# Antibody design against a hookworm fibronectin type I domain protein

The target was the abnormal cell migration protein 18-like fibronectin type I domain-containing protein from Ancylostomatidae.

Target sequence: MLFHYLTLVLLLLPYLSAQRDYTSKARCWSSGNGAPARWWNDGETIVRGKYWYECKGSRLEPRGCVTETNRKLNVGATIEAGGYVAKCEIGPDGYLQFRFIACIGEGNRHHRVGETWADAENTYYYKCEQDGPFLKSKPKGCVTHDKRRKIAIGERDDYGDYT

Starting antibody Fv (VH and VL, each numbered sequentially): VH: EVQLVESGAEVKKPGSSVKVSCKASGGNFEDQQFSWVRQAPGQGLEWMGGIIPIIGTANYAQKFQGRVTITADRSTSTVYMELSGLRSEDTAVYYCARIDRNSYYQLMGLWGRGTLVTVSS VL: QSVLTQPPSASGTPGQRVTISCSGSSSNIGDDDVYWYQQLPGTAPKLLIYRNDKRLSGVPDRFSGSKSGTSASLAISGLRSEDEADYYCATWDSSSRAYVFGGGTKLTVL

Backbone model:
Amino acid sequence: MLFHYLTLVLLLLPYLSAQRDYTSKARCWSSGNGAPARWWNDGETIVRGKYWYECKGSRLEPRGCVTETNRKLNVGATIEAGGYVAKCEIGPDGYLQFRFIACIGEGNRHHRVGETWADAENTYYYKCEQDGPFLKSKPKGCVTHDKRRKIAIGERDDYGDYT
Amino acid sequence: EVQLVESGAEVKKPGSSVKVSCKASGGNFEDQQFSWVRQAPGQGLEWMGGIIPIIGTANYAQKFQGRVTITADRSTSTVYMELSGLRSEDTAVYYCARIDRNSYYQLMGLWGRGTLVTVSS
Amino acid sequence: QSVLTQPPSASGTPGQRVTISCSGSSSNIGDDDVYWYQQLPGTAPKLLIYRNDKRLSGVPDRFSGSKSGTSASLAISGLRSEDEADYYCATWDSSSRAYVFGGGTKLTVL
């Protein structure tokens, strides 16, 4: 009786070994950009530089961005960074990137690219504009004396005043 | 009180590199923005570039592109500026400045005392 | 030379009003806000004026800024001996994609 149990277990070992070999074939290789050079199992997550991935079917699937504090952000998440709002996204080239999408103004207000607003003193109005890889809160004009109408910098308002 | 403290004065030979540090005290270091500005003896101020530590994004003035590297270390609340291929014209006081995060106008409202880098044979 | 042009020197006596000019172009002053910095001898620059005409907290109201077209001006009324310093205008320059400073103006209080 004991020999039959041992024989049956020994016959099952090749099948269990084959199962592990099959699952190990779904592994991903990754090296560089601060990641250890090794194989990663299916479902494991990998951090490579500013970005993190999941091993899925032998491919590294992009999942998001990583802050310098090792905080993982999913694709579509945003973070406040140095007076801007940065979005973690898959760029037009198919690679993960941080893209600046808004300017941060007074009172921690977010202003999307293309949005205009008046400053707290109602002196100037601004627009959040693309400036290369960054954004700028660009002064676009003065608020009129009645504070209901904006004018361009250097342009006279309907009352003939300059600001 | 928030302060910026740069590393000490350095004397360098032409063709070498220098790495200046700027330690920030207080506040949320990593989500603020920092700049490097230099001043040659008897000359005006010259902006070199800046960094946003939380995402590690740096911006460089075109004049310094390829020679300057600006980095940050969150664990020590320190910003670094490394300038390579030094020439005598790079002799200057190097300042770090913090840009006010609550201002969308990129104000340099807080400055370090500066560090002198002398490039001579 | 400097993208922003300032007079190299200015002077006045205590109690007088002095002005320091800053001349730029459509790619800088004409397109962005102007900032003013004071640098006392042997010290780091200190921000005085931001967004053309706004004083930083703690800056005396005898300092004022203005901007018109491609030029900006810093005015100091009630001049004091402690105002003896170098003064720099600054703004973003879109053509060089850099933050730029004027050449500086040495103010002497006589």

All structures and outcomes here were predicted by computer, and none was measured in an experiment.

## 1. VL N52->D, VL D53->G

In CDR-L2, VL N52 and D53 both rested against target Y124, and D53 also hydrogen-bonded to it. The candidate ranked lower than the starting design, which remained the best design so far. VL D52 only grazed Y124 and G53 made no lasting contact, so leaving that ring less covered may have been the cost.

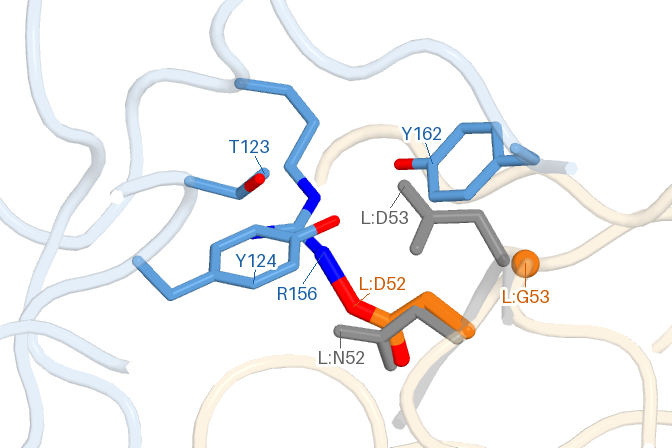
VL N52->D and D53->G near target T123 and Y124, with old side chains gray, new ones orange and target residues blue. Each close-up shows one of several predicted models, with close polar atoms joined by dashes; the text counts only contacts that most of the models share.

## 2. VH T57->Y, VL D53->G

VH T57 in CDR-H2 lay against target F100 and F134, while VL D53 contacted target Y124. The ranking held level, and neither replacement was kept. VH Y57 retained F100 but not F134. VL G53 again lost Y124, suggesting that this contact could be spared, although new hydrogen bonds from VL S94 to target D131 and K138 may have compensated.

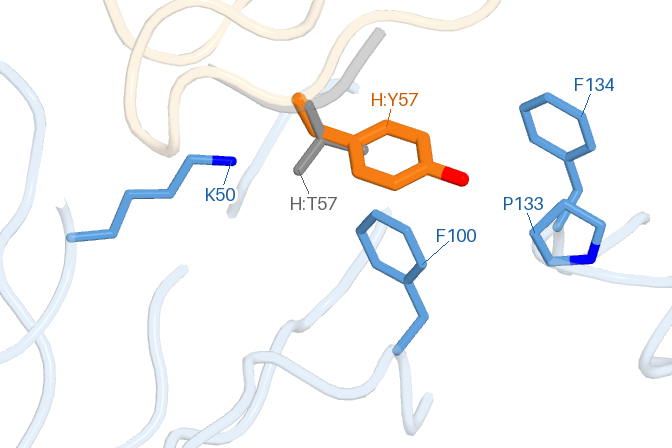
VH T57->Y near target F100, P133 and F134.

## 3. VH I55->L, VL D53->E, VL K54->Y

VH I55 sat on a hydrophobic patch formed by target A81, F98 and F100. VL D53 bonded to target Y124, and VL K54 formed a salt bridge with target D119. Together the replacements ranked lower. VH L55 and VL E53 preserved the old contacts, while VL Y54 lay against target E121 and Y124. Losing a positive charge beside acidic residues was a possible cause, but it was not tested alone.

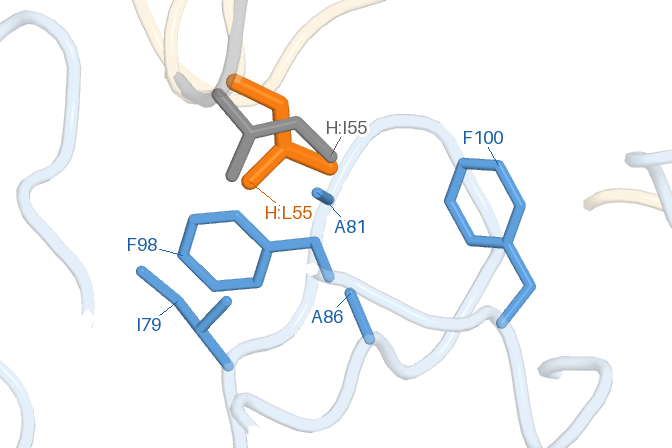
VH I55->L near target A81, F98 and F100.

## 4. VH I54->P, VH A58->K, VL N52->Y

VH I54 nestled against target T67, I79 and A81, VH A58 skimmed target F134, and VL N52 touched target Y124. This combination ranked below the best design so far. VH K58 and VL Y52 kept similar contacts, but VH P54 no longer reached T67 or I79, and VH I55 slipped off A81. The compact, rigid proline probably suited this patch less well.

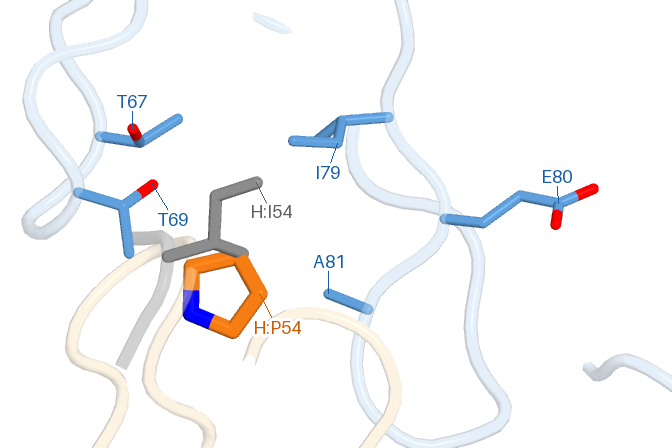
VH I54->P near target T67, I79 and A81.

## 5. VH N102->R, VH Y104->F, VL D33->H

In CDR-H3, VH N102 brushed target G105 and E106, while VH Y104 lay among target G105, E106, W117, Y126 and S137, hydrogen-bonding to E106 and W117. VL D33 in CDR-L1 touched target P139 and bonded to Y126. The ranking barely moved, so nothing was carried forward.

VH R102 found no stable partner. VH F104 kept the packing without the hydrogen bonds, suggesting that the hydroxyl was dispensable. VL H33 retained the bond to Y126 and also reached target Y124.

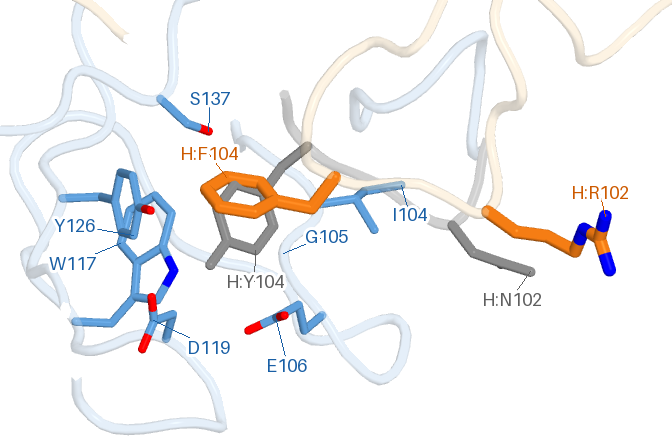
VH Y104->F and N102->R near target G105, E106, W117 and Y126.

## 6. VH D31->S, VH I54->L, VH Y104->H

VH D31 in CDR-H1 shared a backbone hydrogen bond with target G82. VH I54 covered target T67, I79 and A81, and VH Y104 lay by target W117 and Y126. The candidate ranked about level and was not adopted.

VH S31 added contact with A81, L54 settled on A81 and target F98, and the backbone of VH N28, F29 and E30 bonded to target E68. VH H104 lost nearly all the tyrosine's contacts, so gains and losses may have cancelled.

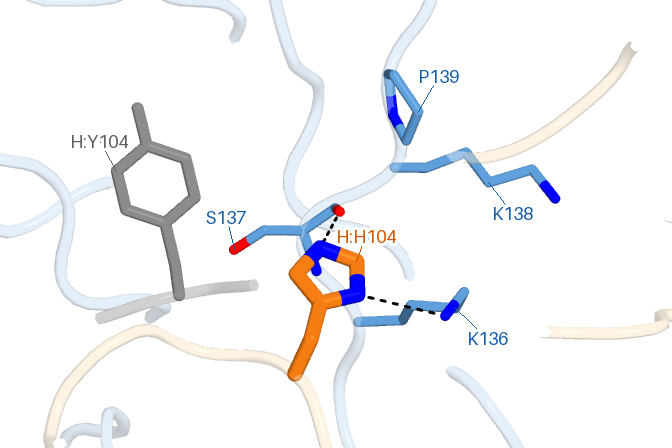
VH Y104->H near target K136, S137 and K138, with the earlier binder laid onto the new pose.

## 7. VH Y104->V, VL D33->W

VH Y104 and VL D33 both touched target Y126, the former also bonding to target E106 and W117 and the latter to Y126 itself. The pair ranked lower. VH V104 touched only Y126, while VL W33 lay on target Y124, Y126 and P139 without the hydrogen bond. VL R51 and K54 also lost salt bridges, to target E121 and D119 respectively. Since histidine at VH 104 had shed its contacts without a drop, the bulky tryptophan may have contributed.

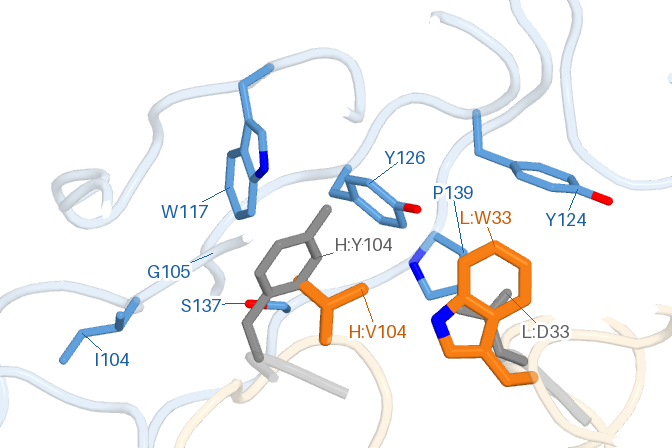
VH Y104->V and VL D33->W near target W117, Y124, Y126 and P139.

## 8. VH I55->D, VH S103->T, VL K54->Y

VH I55 occupied the patch at target A81, F98 and F100, VH S103 grazed target I104, and VL K54 paired with target D119. The candidate ranked far lower, and no reliable complex was predicted. Burying a charged aspartate against phenylalanines is costly and seemed the likeliest cause, though VL K54->Y had also appeared in a lower-ranked candidate.

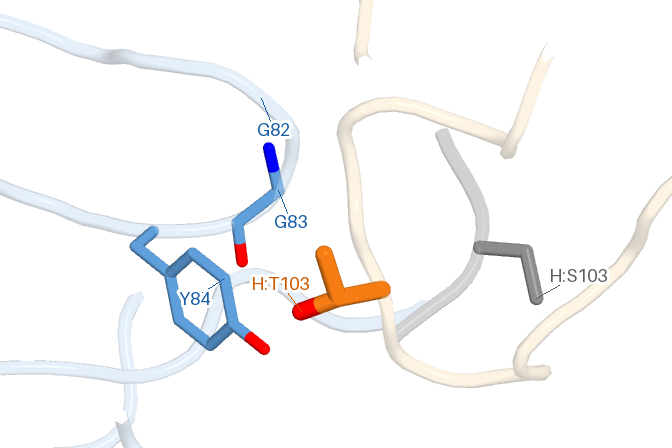
VH S103->T near target G82, G83 and Y84, with the variant laid onto the earlier design's pose.

## 9. VH I54->T, VH R101->Y

VH I54 rested on target T67, I79 and A81, and VH R101 made a salt bridge with target E80. Replacing both ranked much lower and left the antibody's placement uncertain. Threonine brought a smaller, polar group to a largely nonpolar spot, and tyrosine removed the charge. Either change could have been responsible.

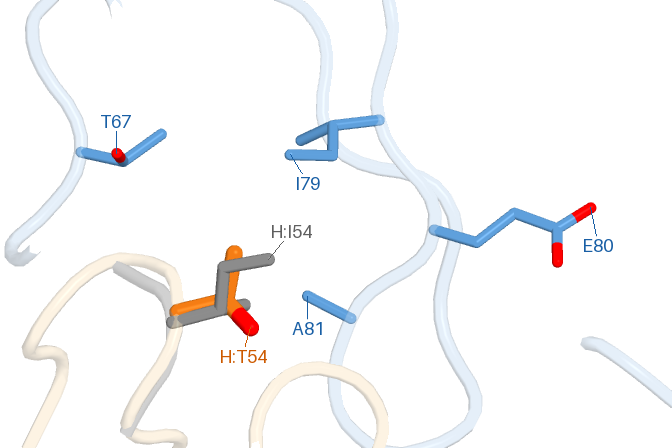
VH I54->T near target T67, I79, E80 and A81.

## 10. VH I52->T, VH G56->Q, VL D31->V

VH I52 pressed against target A81, G82, Y84 and F100. The VH G56 backbone bonded to target K50, and VL D31 held target K138 through a salt bridge and a backbone hydrogen bond. This candidate fell far lower in the ranking, with no dependable binding position. A hydroxyl on the hydrophobic patch, or loss of glycine's flexibility, may have upset CDR-H2, but the effects could not be separated.

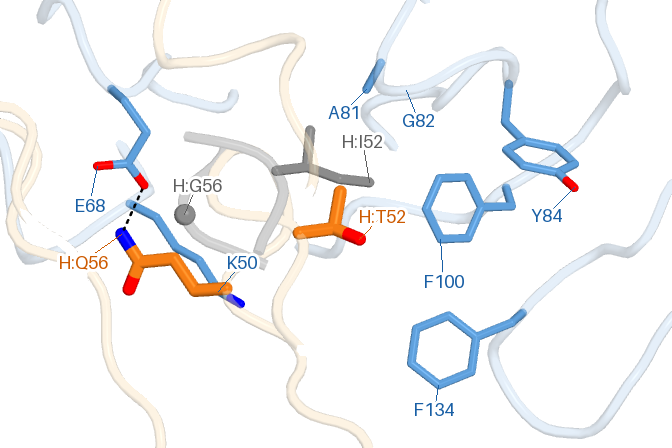
VH I52->T and G56->Q near target K50, A81, Y84 and F100.

## 11. VH I52->V, VH I54->L, VL D33->H

VH I52 and I54 flanked target A81, reaching F100 and I79 respectively, while VL D33 met target Y126 and P139. The candidate ranked higher and became the best design so far, with all three replacements carried forward.

VH V52 kept its neighbours and added target F134, and L54 matched the isoleucine's contacts. VL H33 still bonded to Y126 and also lay against target Y124, which now bonded to VL N52 instead of D53. Reshaping the hydrophobic residues and adding a small polar ring beside the tyrosines may have improved the fit. No single replacement could be credited, and both L54 and H33 had appeared in level candidates.

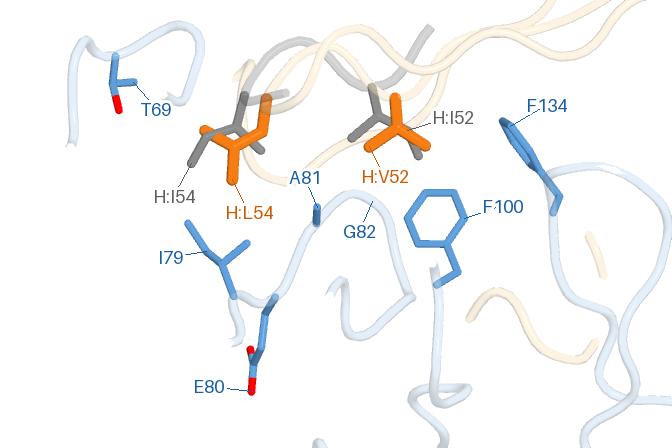
VH I54->L and I52->V near target I79, A81, F100 and F134.

## 12. VH E30->T, VL Y99->F

VH E30 leaned on target T69, and VL Y99 in CDR-L3 only just reached target K136. The candidate ranked alongside the best design so far and was set aside. VH T30 merely brushed T69 and VL F99 had no persistent contact, suggesting that these edge contacts contributed little.

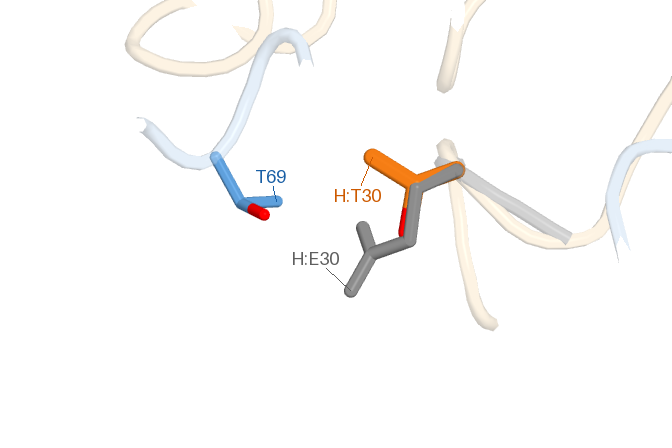
VH E30->T near target T69.

## 13. VH P53->H, VH S103->Y, VL K54->V

All three old residues now made only glancing contacts: VH P53 with target E68, VH S103 with target G82, G83 and Y84, and VL K54 with target E121 and T123. The ranking was essentially unchanged, and none was retained. VH H53 stayed peripheral and VL V54 lost contact. VH Y103 settled on target I104, G105 and E106, perhaps offset by small losses elsewhere, such as that between VH V52 and G82.

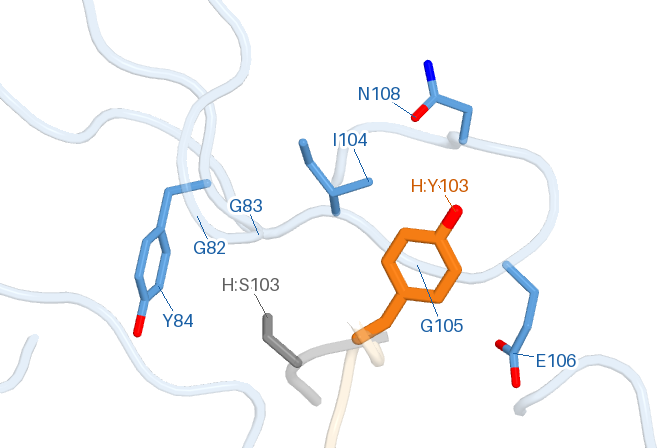
VH S103->Y near target I104, G105 and E106.

## 14. VH I55->V, VL N52->L

VH I55 covered target A81, F98 and F100 and bonded through its backbone to target K50, while VL N52 bonded to target Y124. This pair ranked neither higher nor lower and was not kept. Both hydrogen bonds disappeared, but VH V55 still covered the patch, which suggested that its hydrophobic contact mattered more.

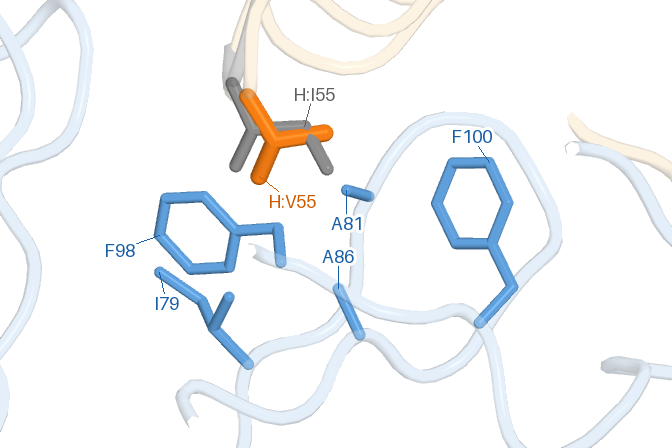
VH I55->V near target A81, F98 and F100.

## 15. VH V52->M, VH T57->L, VL D31->G

VH V52 and T57 both contacted target F100 and F134, and VL D31 paired with target K138. The result ranked far lower, without a trustworthy model of the complex. The longer methionine may have crowded a site that accommodated valine and isoleucine. Size alone seemed a weaker explanation at VH 57, where tyrosine had been tolerated, and the part played by VL G31 was unknown.

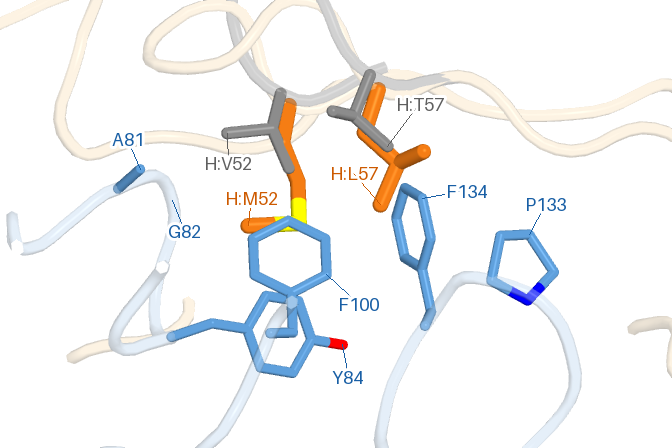
VH V52->M and T57->L near target A81, F100 and F134, with the variant laid onto the earlier design's pose.

## 16. VH P53->Q, VH R101->Y, VL D31->W

VH P53 skimmed target E68, VH R101 by now only grazed target E80 and nearby residues, and VL D31 formed its salt bridge with target K138. The candidate ranked about the same, leaving the best design so far in place.

VH Q53 remained marginal, VH Y101 lay on target G82 and G83, and VL W31 rested along target K136 and K138. A negative charge at VL 31 therefore appeared optional. Tolerance of Y101 pointed toward VH I54->T as the problem in candidate 9, though the parent designs differed.

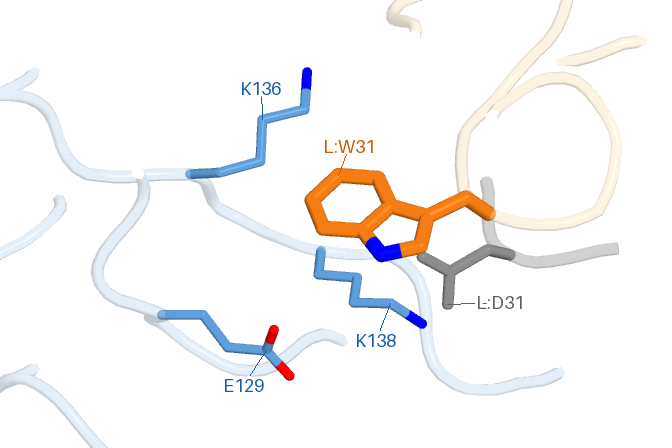
VL D31->W near target K136 and K138.

## 17. VH D31->S, VL D31->S

VH D31 made only slight contact with target G82, and VL D31 engaged target K138 by charge and through its backbone. The two serines together ranked higher, and both were carried forward.

VL S31 kept the backbone bond and exchanged the salt bridge for a hydrogen bond. VH S31 touched target A81 and made a backbone bond with G82, while the backbone of VH N28, F29 and E30 bonded to target E68. The same arrangement had appeared in candidate 6, which also carried VH S31 and L54. A small, neutral residue may have let CDR-H1 approach this acidic region, although neither serine was tested alone.

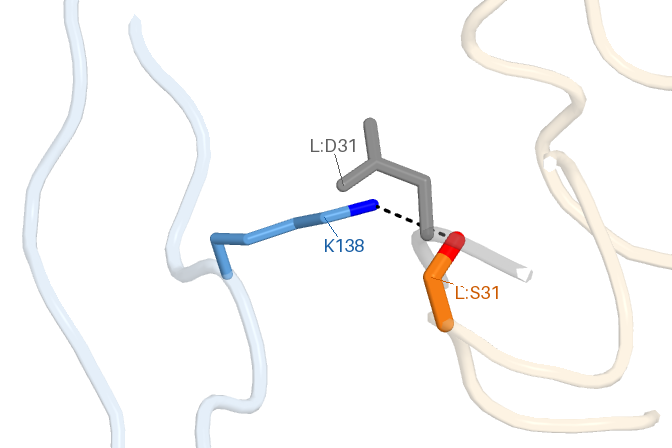
VL D31->S near target K138.

## The final design and what the predictions favored

Candidate 17 was the best overall, ranking higher than the start with a confidently predicted interface. It carried VH D31->S, I52->V and I54->L, plus VL D31->S and D33->H.

Final sequence: VH: EVQLVESGAEVKKPGSSVKVSCKASGGNFESQQFSWVRQAPGQGLEWMGGIVPLIGTANYAQKFQGRVTITADRSTSTVYMELSGLRSEDTAVYYCARIDRNSYYQLMGLWGRGTLVTVSS VL: QSVLTQPPSASGTPGQRVTISCSGSSSNIGSDHVYWYQQLPGTAPKLLIYRNDKRLSGVPDRFSGSKSGTSASLAISGLRSEDEADYYCATWDSSSRAYVFGGGTKLTVL

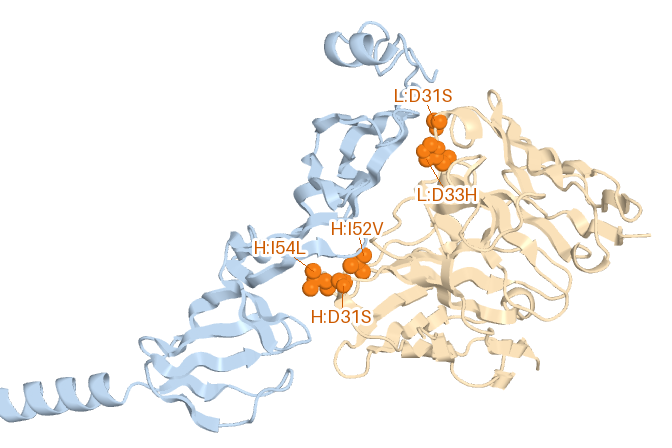
The final complex, with the target pale blue, the binder pale orange and side chains that differ from the start shown as orange spheres.

The predictions favored branched hydrophobic side chains at VH 52, 54 and 55, covering target A81, F98 and F100. Beside them, serine at VH 31 accompanied backbone bonding to target G82 and E68. VH Y104 lay on target G105 and E106, though phenylalanine and histidine were tolerated there.

On VL, they favored a small polar ring at position 33, against target Y124, Y126 and P139, and serine at position 31, bonding to target K138. Complementary charges completed the modelled interface: VL D32 with target K136 and K138, VL R51 with target E106 and D119, VL K54 with target E121, VL R97 with target D131, and VH R101 with target E80. Several of these pairs came and went between models.

Because replacements were always tested in groups, the cautions remained inferences. The predictions argued most against polar or charged residues at VH 52, 54 and 55 and methionine at VH 52, and less strongly against proline at VH 54, tryptophan at VL 33 and tyrosine at VL 54.